# Substitutions in a minibinder against a Parvimonas PC4/YdbC family protein

The target is a PC4/YdbC family ssDNA-binding protein from Parvimonas, possibly a single domain of it.

Target sequence: MEKKINKEETGEFKFIIEKNLLILSQNEDWNKELNLVSWNDRKAKFDIRNWKNDYKRLTKGITLTSEELKTILVNADNLLRIIEELEKEK

Starting minibinder sequence: NFFDVEFMSDESKALLRDVQKVVRLAKKGNKEQALKDIKKVQKKYPDASKPLKIVLNKLERKIKENDGKRVKVLGKPFFLILQIEEIEQ

Structure prediction before any mutation:
Amino acid sequence: MEKKINKEETGEFKFIIEKNLLILSQNEDWNKELNLVSWNDRKAKFDIRNWKNDYKRLTKGITLTSEELKTILVNADNLLRIIEELEKEK
Amino acid sequence: NFFDVEFMSDESKALLRDVQKVVRLAKKGNKEQALKDIKKVQKKYPDASKPLKIVLNKLERKIKENDGKRVKVLGKPFFLILQIEEIEQ
Repeated sequence: MEKKINKEETGEFKFIIEKNLLILSQNEDWNKELNLVSWNDRKAKFDIRNWKNDYKRLTKGITLTSEELKTILVNADNLLRIIEELEKEK
Repeated sequence: NFFDVEFMSDESKALLRDVQKVVRLAKKGNKEQALKDIKKVQKKYPDASKPLKIVLNKLERKIKENDGKRVKVLGKPFFLILQIEEIEQ
């Protein structure tokens, strides 16, 4: 999904969501998403943040390099084990 | 959803199919054939990226341990890493 939406901080930033990859959670007004985002016409990076449903507003978030995201993915089995342990404690 | 097989190169599709076959064999309890096939995959794709090789090594280990749940879990990360590497091209 491509959109040009005003950035929230300095007024001189811009962004384009080049790909909408995953919706991580959502409520009535906001989606937390993993996207591929280009900031200020730079090469797109993976990006996790909340976006308003109309994509006119966003929160602060975290960018990830592809290497960082792949590090998470190669450890998915270990992360699942931890999640299962945490769910037992609840 | 960006994570779709049709956007992958032919070599990436072939690697994915080979790994999916190994996962299916292991889930059906065919441990010996799954171990033979994972070794063939590792030899057939010597230029696979380091993250992909790490997942292949983990997959082989979980097959040896008869851990079918973790074998199943590793299939999706493998696919996603392939997709990320297509984006990097």

All structures, and all judgements of whether a substitution strengthens, weakens or preserves binding, come from computation rather than measurement.

## R70I/L80V/I84E

R70I/L80V/I84E is predicted to be strongly damaging relative to the starting design, which remains the reference. In the binder's fourth helix, Arg70 forms a salt bridge with target Glu84, Leu80 touches target Leu73, and Ile84 sits against target Phe46, Ser66, Leu69 and Lys70. The variant has no reliable binding pose. A carboxylate in the largely hydrophobic site of Ile84 is a plausible cause, though not an isolated one.

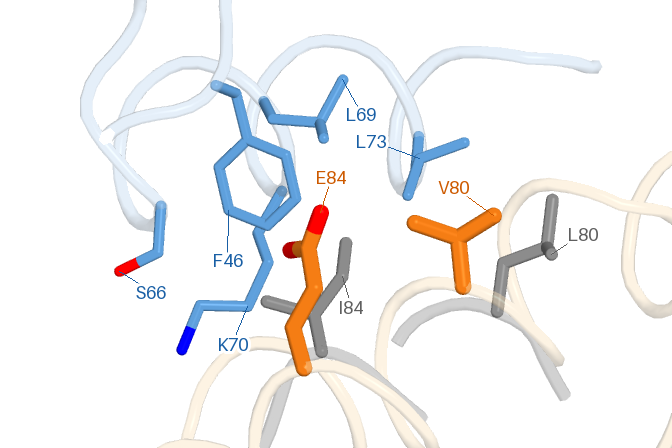
I84E and L80V, overlaid on the earlier pose near target Phe46, Leu69 and Leu73, with old side chains gray, new ones orange and target residues blue. The close-ups each come from a single predicted structure, whose polar contacts are dashed; the description keeps to bonds found in a majority of the models.

## P51Y/E85D

P51Y/E85D is predicted to be advantageous and becomes the reference. In the binder's third helix, Pro51 touches only target Lys70, whereas tyrosine also reaches Glu67 and Val74. Binder Asp85 preserves the salt bridge to target Lys70. Elsewhere, binder Ile54 gains target Val74, while binder Ile84 loses target Ser66. The broader aromatic surface probably accounts for the benefit.

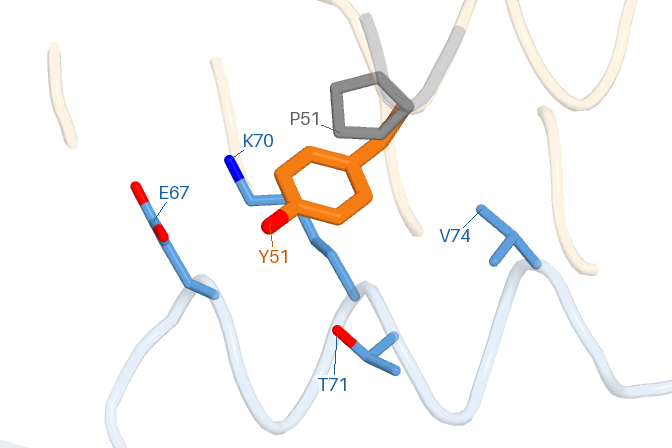
P51Y beside target Glu67, Lys70, Thr71 and Val74.

## F3T/K58F/K62H

For F3T/K58F/K62H the prediction is severe damage, and the reference stands. Binder Phe3, in the N-terminal loop, rests on target Leu21. In the third helix, Lys58 hydrogen-bonds to the backbone of target Val74 and pairs with target Asp77, neither of which phenylalanine can do. Any relief from removing binder Lys62, close to the like-charged target Arg81, appears insufficient, since no dependable pose emerges.

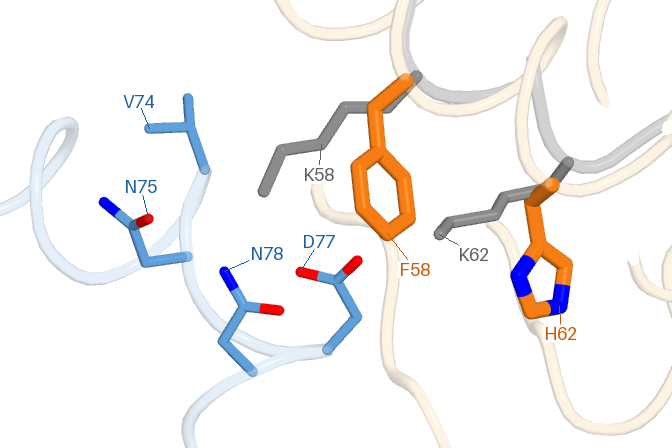
K58F and K62H, overlaid on the earlier pose near target Val74, Asp77 and Asn78.

## Y51F/I84V/E88Y

Y51F/I84V/E88Y is predicted to be damaging and is not retained. Binder Phe51 and Val84 keep their predecessors' partners. Near the C-terminus, Tyr88 packs against target Lys43, Phe46 and Ser66 and hydrogen-bonds to the Ala44 backbone, but gives up the hydrogen bond to Ser66 and salt bridge to Lys70 made by glutamate. That exchange, the smaller valine or the missing hydroxyl at position 51 could each contribute.

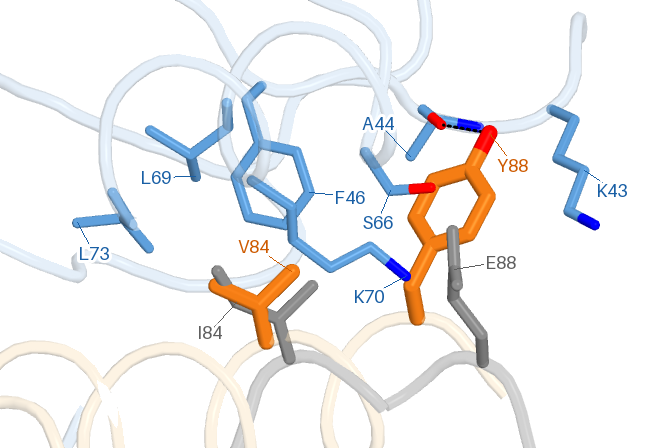
I84V and E88Y among target Lys43, Ala44, Phe46, Ser66 and Lys70.

## K62Y/R70Y

The pair K62Y/R70Y is predicted to be advantageous and is carried forward. In the reference, binder Lys62 and Arg70 both lie close to the positive charge of target Arg81. Tyr62 instead hydrogen-bonds to target Asp77 and Arg81, and Tyr70 packs against both. The tyrosines likely replace repulsion with favorable contact, although their separate contributions are unknown.

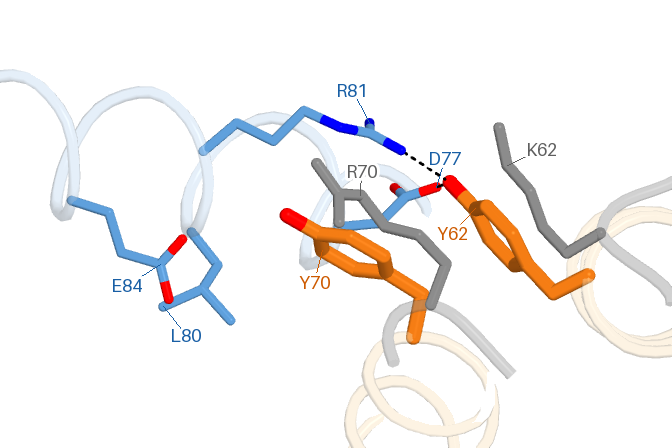
K62Y and R70Y beside target Asp77, Leu80, Arg81 and Glu84.

## R61K/V73P

R61K/V73P is expected to be damaging, so it is dropped. Binder Arg61 only grazes target Asp77, and its lysine replacement lies near the like-charged Arg81. Binder Val73 contacts target Ala76 and Leu80, but proline keeps only Leu80 and may strain the fourth helix. A new hydrogen bond from binder Tyr70 to target Glu84 apparently does not compensate.

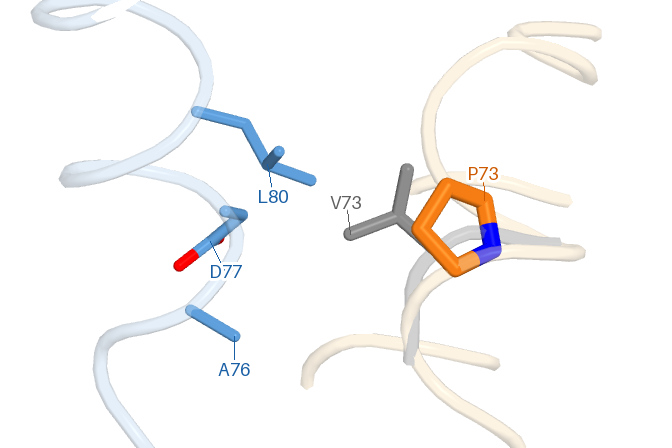
V73P facing target Ala76, Asp77 and Leu80.

## P77W/I81E

Substantial damage is predicted for P77W/I81E, which is discarded. Binder Trp77 keeps the proline's contacts with target Leu73 and Ala76, adding Val74 and a hydrogen bond to the Leu73 backbone. However, binder Glu81 loses the isoleucine's contact with target Leu73, and binder Val55, Val73 and Leu74 each lose a partner. Despite some new packing elsewhere, the bulky ring and the charge probably disturb a closely fitted hydrophobic region.

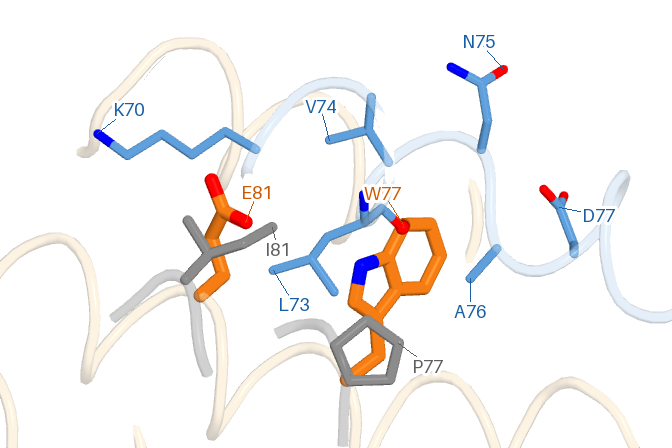
P77W and I81E beside target Lys70, Leu73, Val74 and Ala76.

## F2W/K58Y

F2W/K58Y is predicted to be highly damaging, leaving the reference in place. Binder Phe2 lies against target Leu22, and Lys58 engages target Val74 and Asp77, but the variant cannot be placed with confidence. Tyrosine, like phenylalanine earlier, removes the charge that complements Asp77. The larger ring at position 2 may also fit poorly.

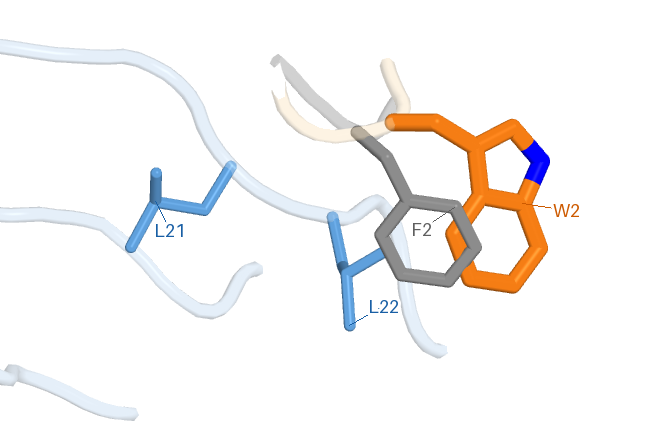
F2W near target Leu21 and Leu22.

## F3E/L74I

With F3E/L74I, the predicted effect is strongly damaging, and neither substitution is kept. Binder Phe3 covers target Leu21 and binder Leu74 packs against target Asp77, whereas the variant's pose is uncertain. Glutamate is a poor partner for leucine, and β-branched isoleucine may sit less well in the fourth helix.

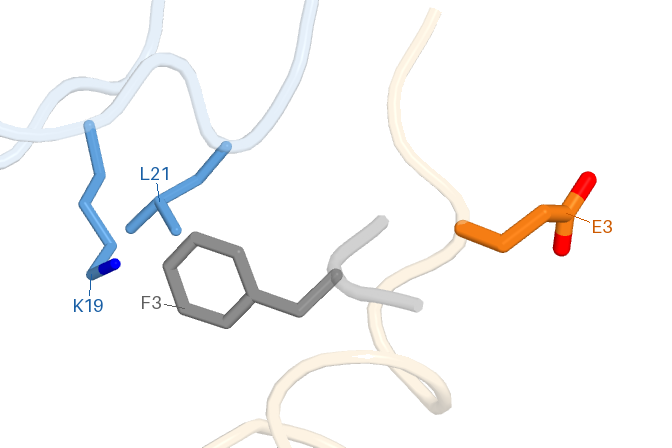
F3E, overlaid on the earlier pose near target Lys19 and Leu21.

## Y51Q/L74Y

Y51Q/L74Y is predicted to be severely damaging and is set aside. Glutamine removes the binder ring that spans target Glu67, Lys70 and Val74, while tyrosine adds bulk where binder Leu74 meets target Asp77. Lost packing and crowding are both possible explanations, but there is no trustworthy pose to distinguish them.

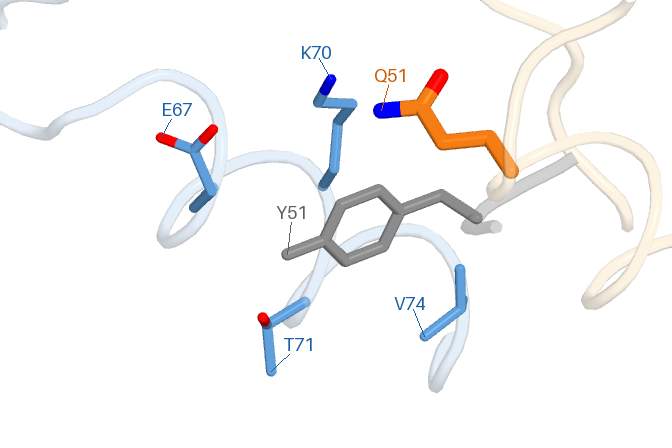
Y51Q, overlaid on the earlier pose near target Glu67, Lys70 and Val74.

## N1D/E6D

N1D/E6D is predicted to be tolerated, with no clear gain, so the reference is unchanged. Binder Asn1 touches target Leu22, whereas Asp1 makes no persistent contact, nor does either acid at position 6. These loop positions seem to contribute little.

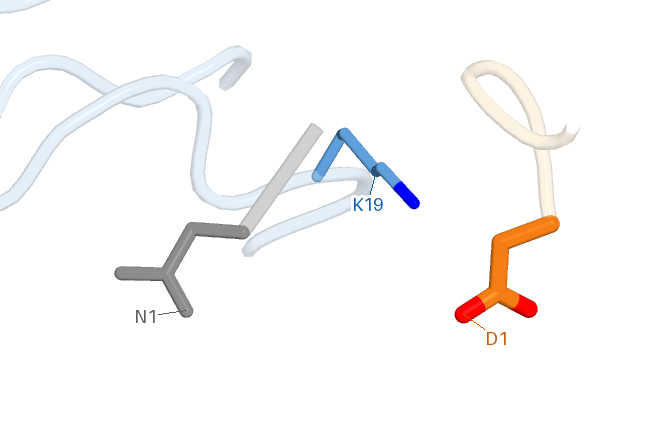
N1D near target Lys19, with the old binder overlaid on the new pose.

## L74M/E88F

The prediction for L74M/E88F is that it is tolerated, without displacing the reference. Binder Met74 keeps target Asp77 and adds Val74. Binder Phe88 trades the glutamate's polar bonds for packing against target Leu36, Lys43, Phe46 and Ser66. Binder Phe3 loses target Leu21 and binder Pro77 loses target Ala76, so gains and losses may roughly cancel.

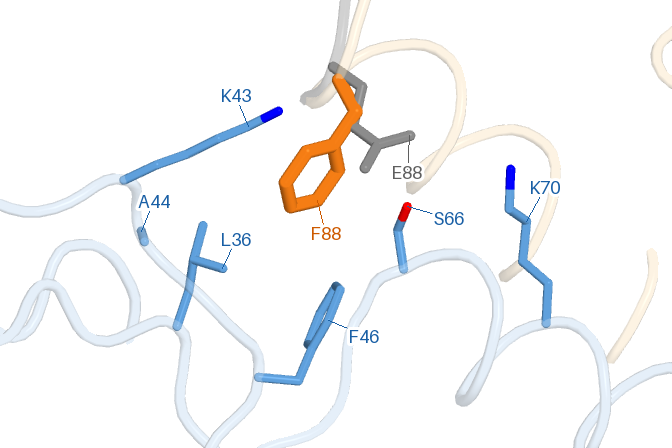
E88F among target Leu36, Lys43, Phe46 and Ser66.

## L80I/I84F/E88M

L80I/I84F/E88M is predicted to be damaging and is not adopted. Binder Ile80 still touches target Leu73. Binder Phe84 keeps target Phe46 and Leu69 but exchanges Lys70 for Leu73, and binder Met88 rests on target Phe46 and Ser66 without the glutamate's polar bonds. Weaker engagement of target Lys70 from both positions may underlie the decline.

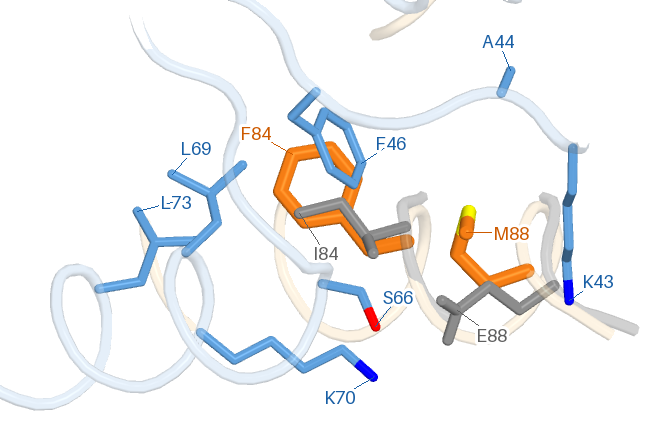
I84F and E88M near target Phe46, Ser66, Leu69, Lys70 and Leu73.

## Y51N/Y70N

Y51N/Y70N is expected to be damaging, and both tyrosines stay. Binder Asn51 hydrogen-bonds to target Glu67 and still touches Lys70 and Val74, but binder Asn70 loses target Arg81 and scarcely reaches Asp77. Binder Ile54 also loses target Val74, and Tyr62 its hydrogen bond to target Arg81. The small amides probably cover too little surface.

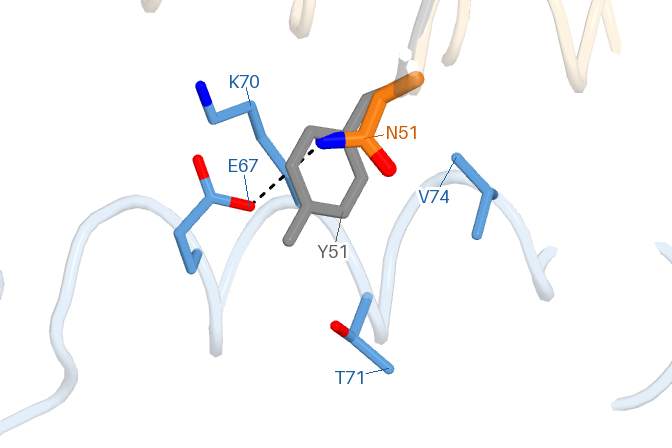
Y51N beside target Glu67, Lys70, Thr71 and Val74.

## K69Y/L80K

A strongly damaging effect is predicted for K69Y/L80K, so the reference holds. Tyrosine cannot reproduce the salt bridge from binder Lys69 to target Glu84, and lysine introduces a charge where binder Leu80 meets target Leu73. Either mismatch could explain why no convincing pose is found.

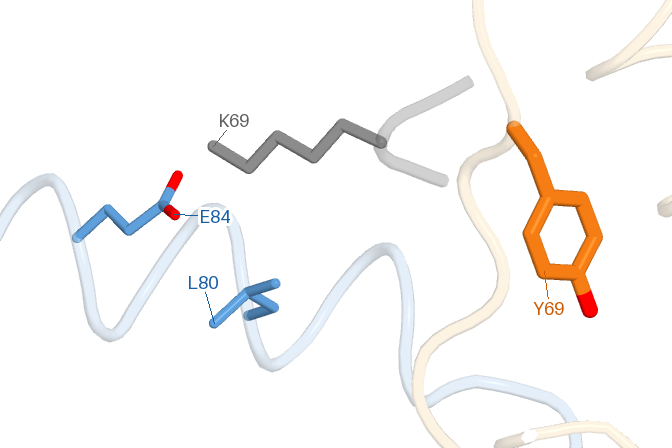
K69Y, overlaid on the earlier pose near target Leu80 and Glu84.

## Y51E/Y70L/L74M

Y51E/Y70L/L74M is predicted to be very damaging and is rejected. Its pose is unreliable. Binder Met74 appeared in a tolerated variant, which points toward the other substitutions: Glu51 puts an acid near target Glu67 in place of a ring, and Leu70 removes the aromatic face presented to target Asp77 and Arg81.

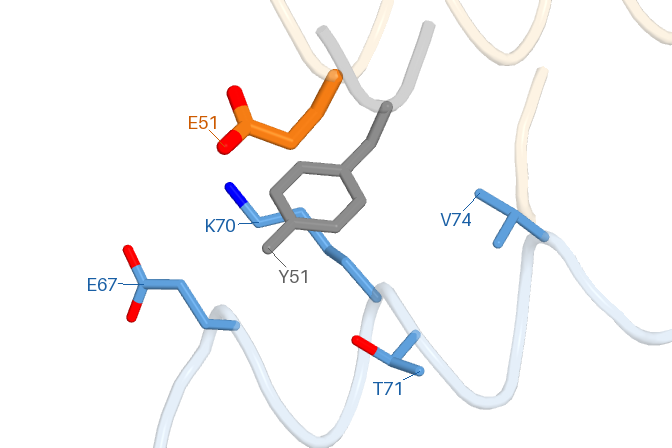
Y51E, overlaid on the earlier pose near target Glu67, Lys70 and Val74.

## K58E/I84V

K58E/I84V is predicted to be severely damaging, and the reference is retained. No credible pose remains. In an earlier variant, binder Val84 preserved the isoleucine's contacts with target Phe46, Leu69 and Lys70. The likelier cause is therefore binder Glu58, which would repel target Asp77 and cannot donate the lysine's hydrogen bond to the Val74 backbone.

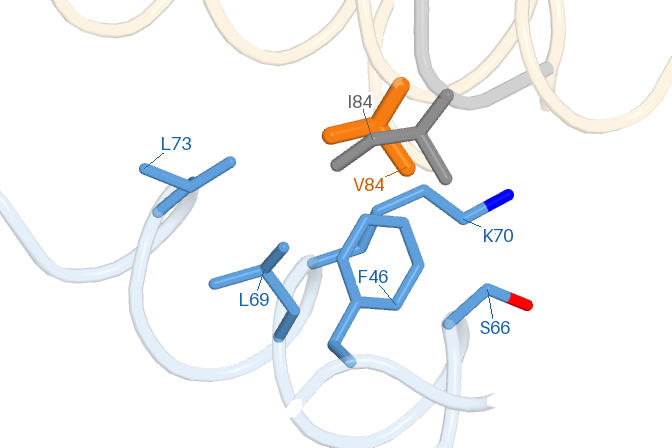
I84V near target Phe46, Ser66, Leu69, Lys70 and Leu73.

## N1L/V55W

The combination N1L/V55W is predicted to be damaging and is not kept. Binder Leu1 lacks the asparagine's contact with target Leu22, and binder Phe3 loses target Leu21. Where binder Val55 packs against target Val74, tryptophan makes only glancing contact. Similar loop losses occurred in tolerated variants, suggesting that the large ring is the main problem.

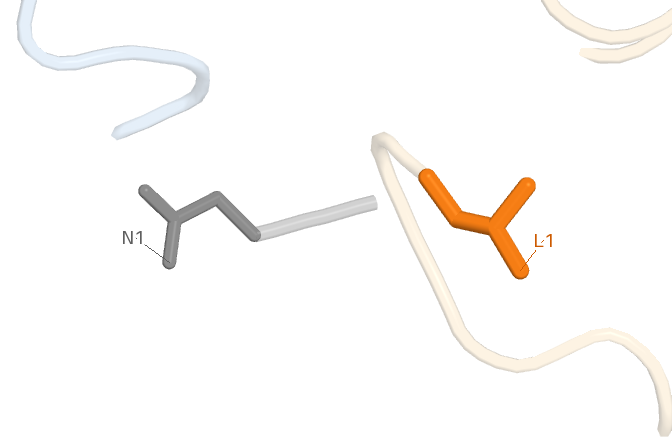
N1L, with the old binder overlaid on the new pose and no target residue close enough to draw.

## D18E/E65K/P77A

D18E/E65K/P77A is predicted to be advantageous and becomes the reference. Binder positions 18 and 65 make no lasting target contact before or after. Pro77 packs against target Leu73 and Ala76, whereas alanine only brushes Leu73. Target Leu80 passes from binder Val73 to Tyr70, and binder Phe3 shifts from target Leu21 to Leu22. These contacts do not explain the gain, though replacing proline may stabilize the fourth helix.

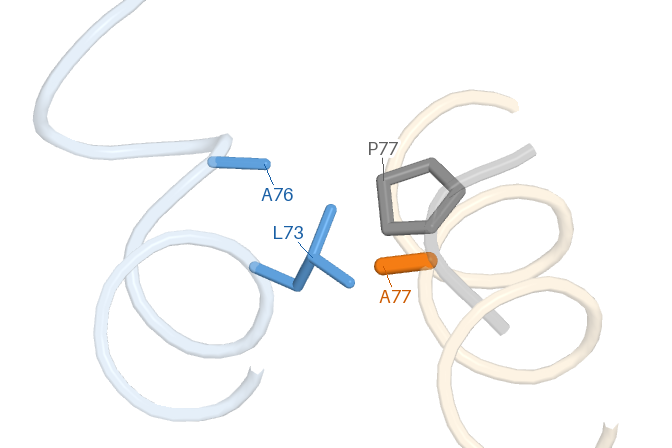
P77A facing target Leu73 and Ala76.

## The resulting design and the target's preferences

The best design carries D18E/P51Y/K62Y/E65K/R70Y/P77A/E85D. It is predicted to be much better than the starting design, with a confidently modelled interface.

Final sequence: NFFDVEFMSDESKALLREVQKVVRLAKKGNKEQALKDIKKVQKKYPDASKYLKIVLNKLERYIKKNDGKYVKVLGKAFFLILQIDEIEQ

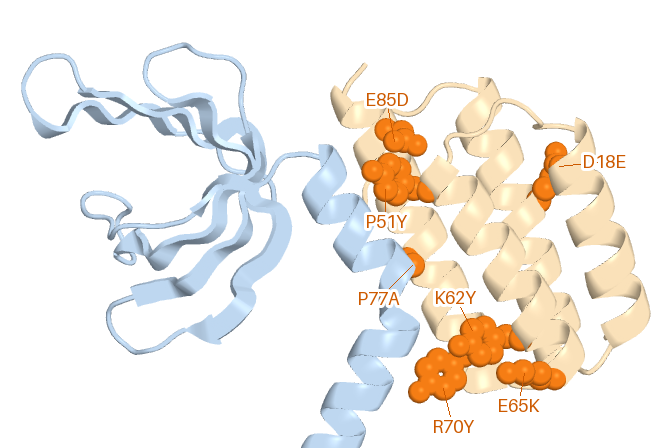
The final complex, with the target pale blue, the binder pale orange and side chains that differ from the start as orange spheres.

Because substitutions were always combined, preferences at single positions are inferences. The predictions favor a binder whose third and fourth helices cover the target's helical surface from Ser66 to Glu84. Hydrophobic side chains of moderate size suit its nonpolar stretch: binder Ile54 and Val55 against target Val74, binder Leu80 and Ile81 against target Leu73, and binder Ile84 against target Phe46 and Leu69. Binder Phe2 and Phe3 extend this packing to target Leu21 and Leu22.

Around the target's charges, the predictions favor tyrosine at binder position 51, across Glu67 and Lys70, and at positions 62 and 70, beside Asp77 and Arg81. They also favor lysine at 58 for target Asp77 and the Val74 backbone, lysine at 69 for target Glu84, and acids at 85 and 88 for target Lys70, although phenylalanine at 88 appears tolerable. Position 74 seems to accept leucine or methionine, and position 77 a small residue such as alanine.

The predictions disfavor replacing binder Lys58, exchanging Phe3 or the interface tyrosines for polar or aliphatic residues, placing positive charge near target Arg81, and introducing proline at 73, tryptophan at 55 or 77, or charges at the hydrophobic positions 80, 81 and 84.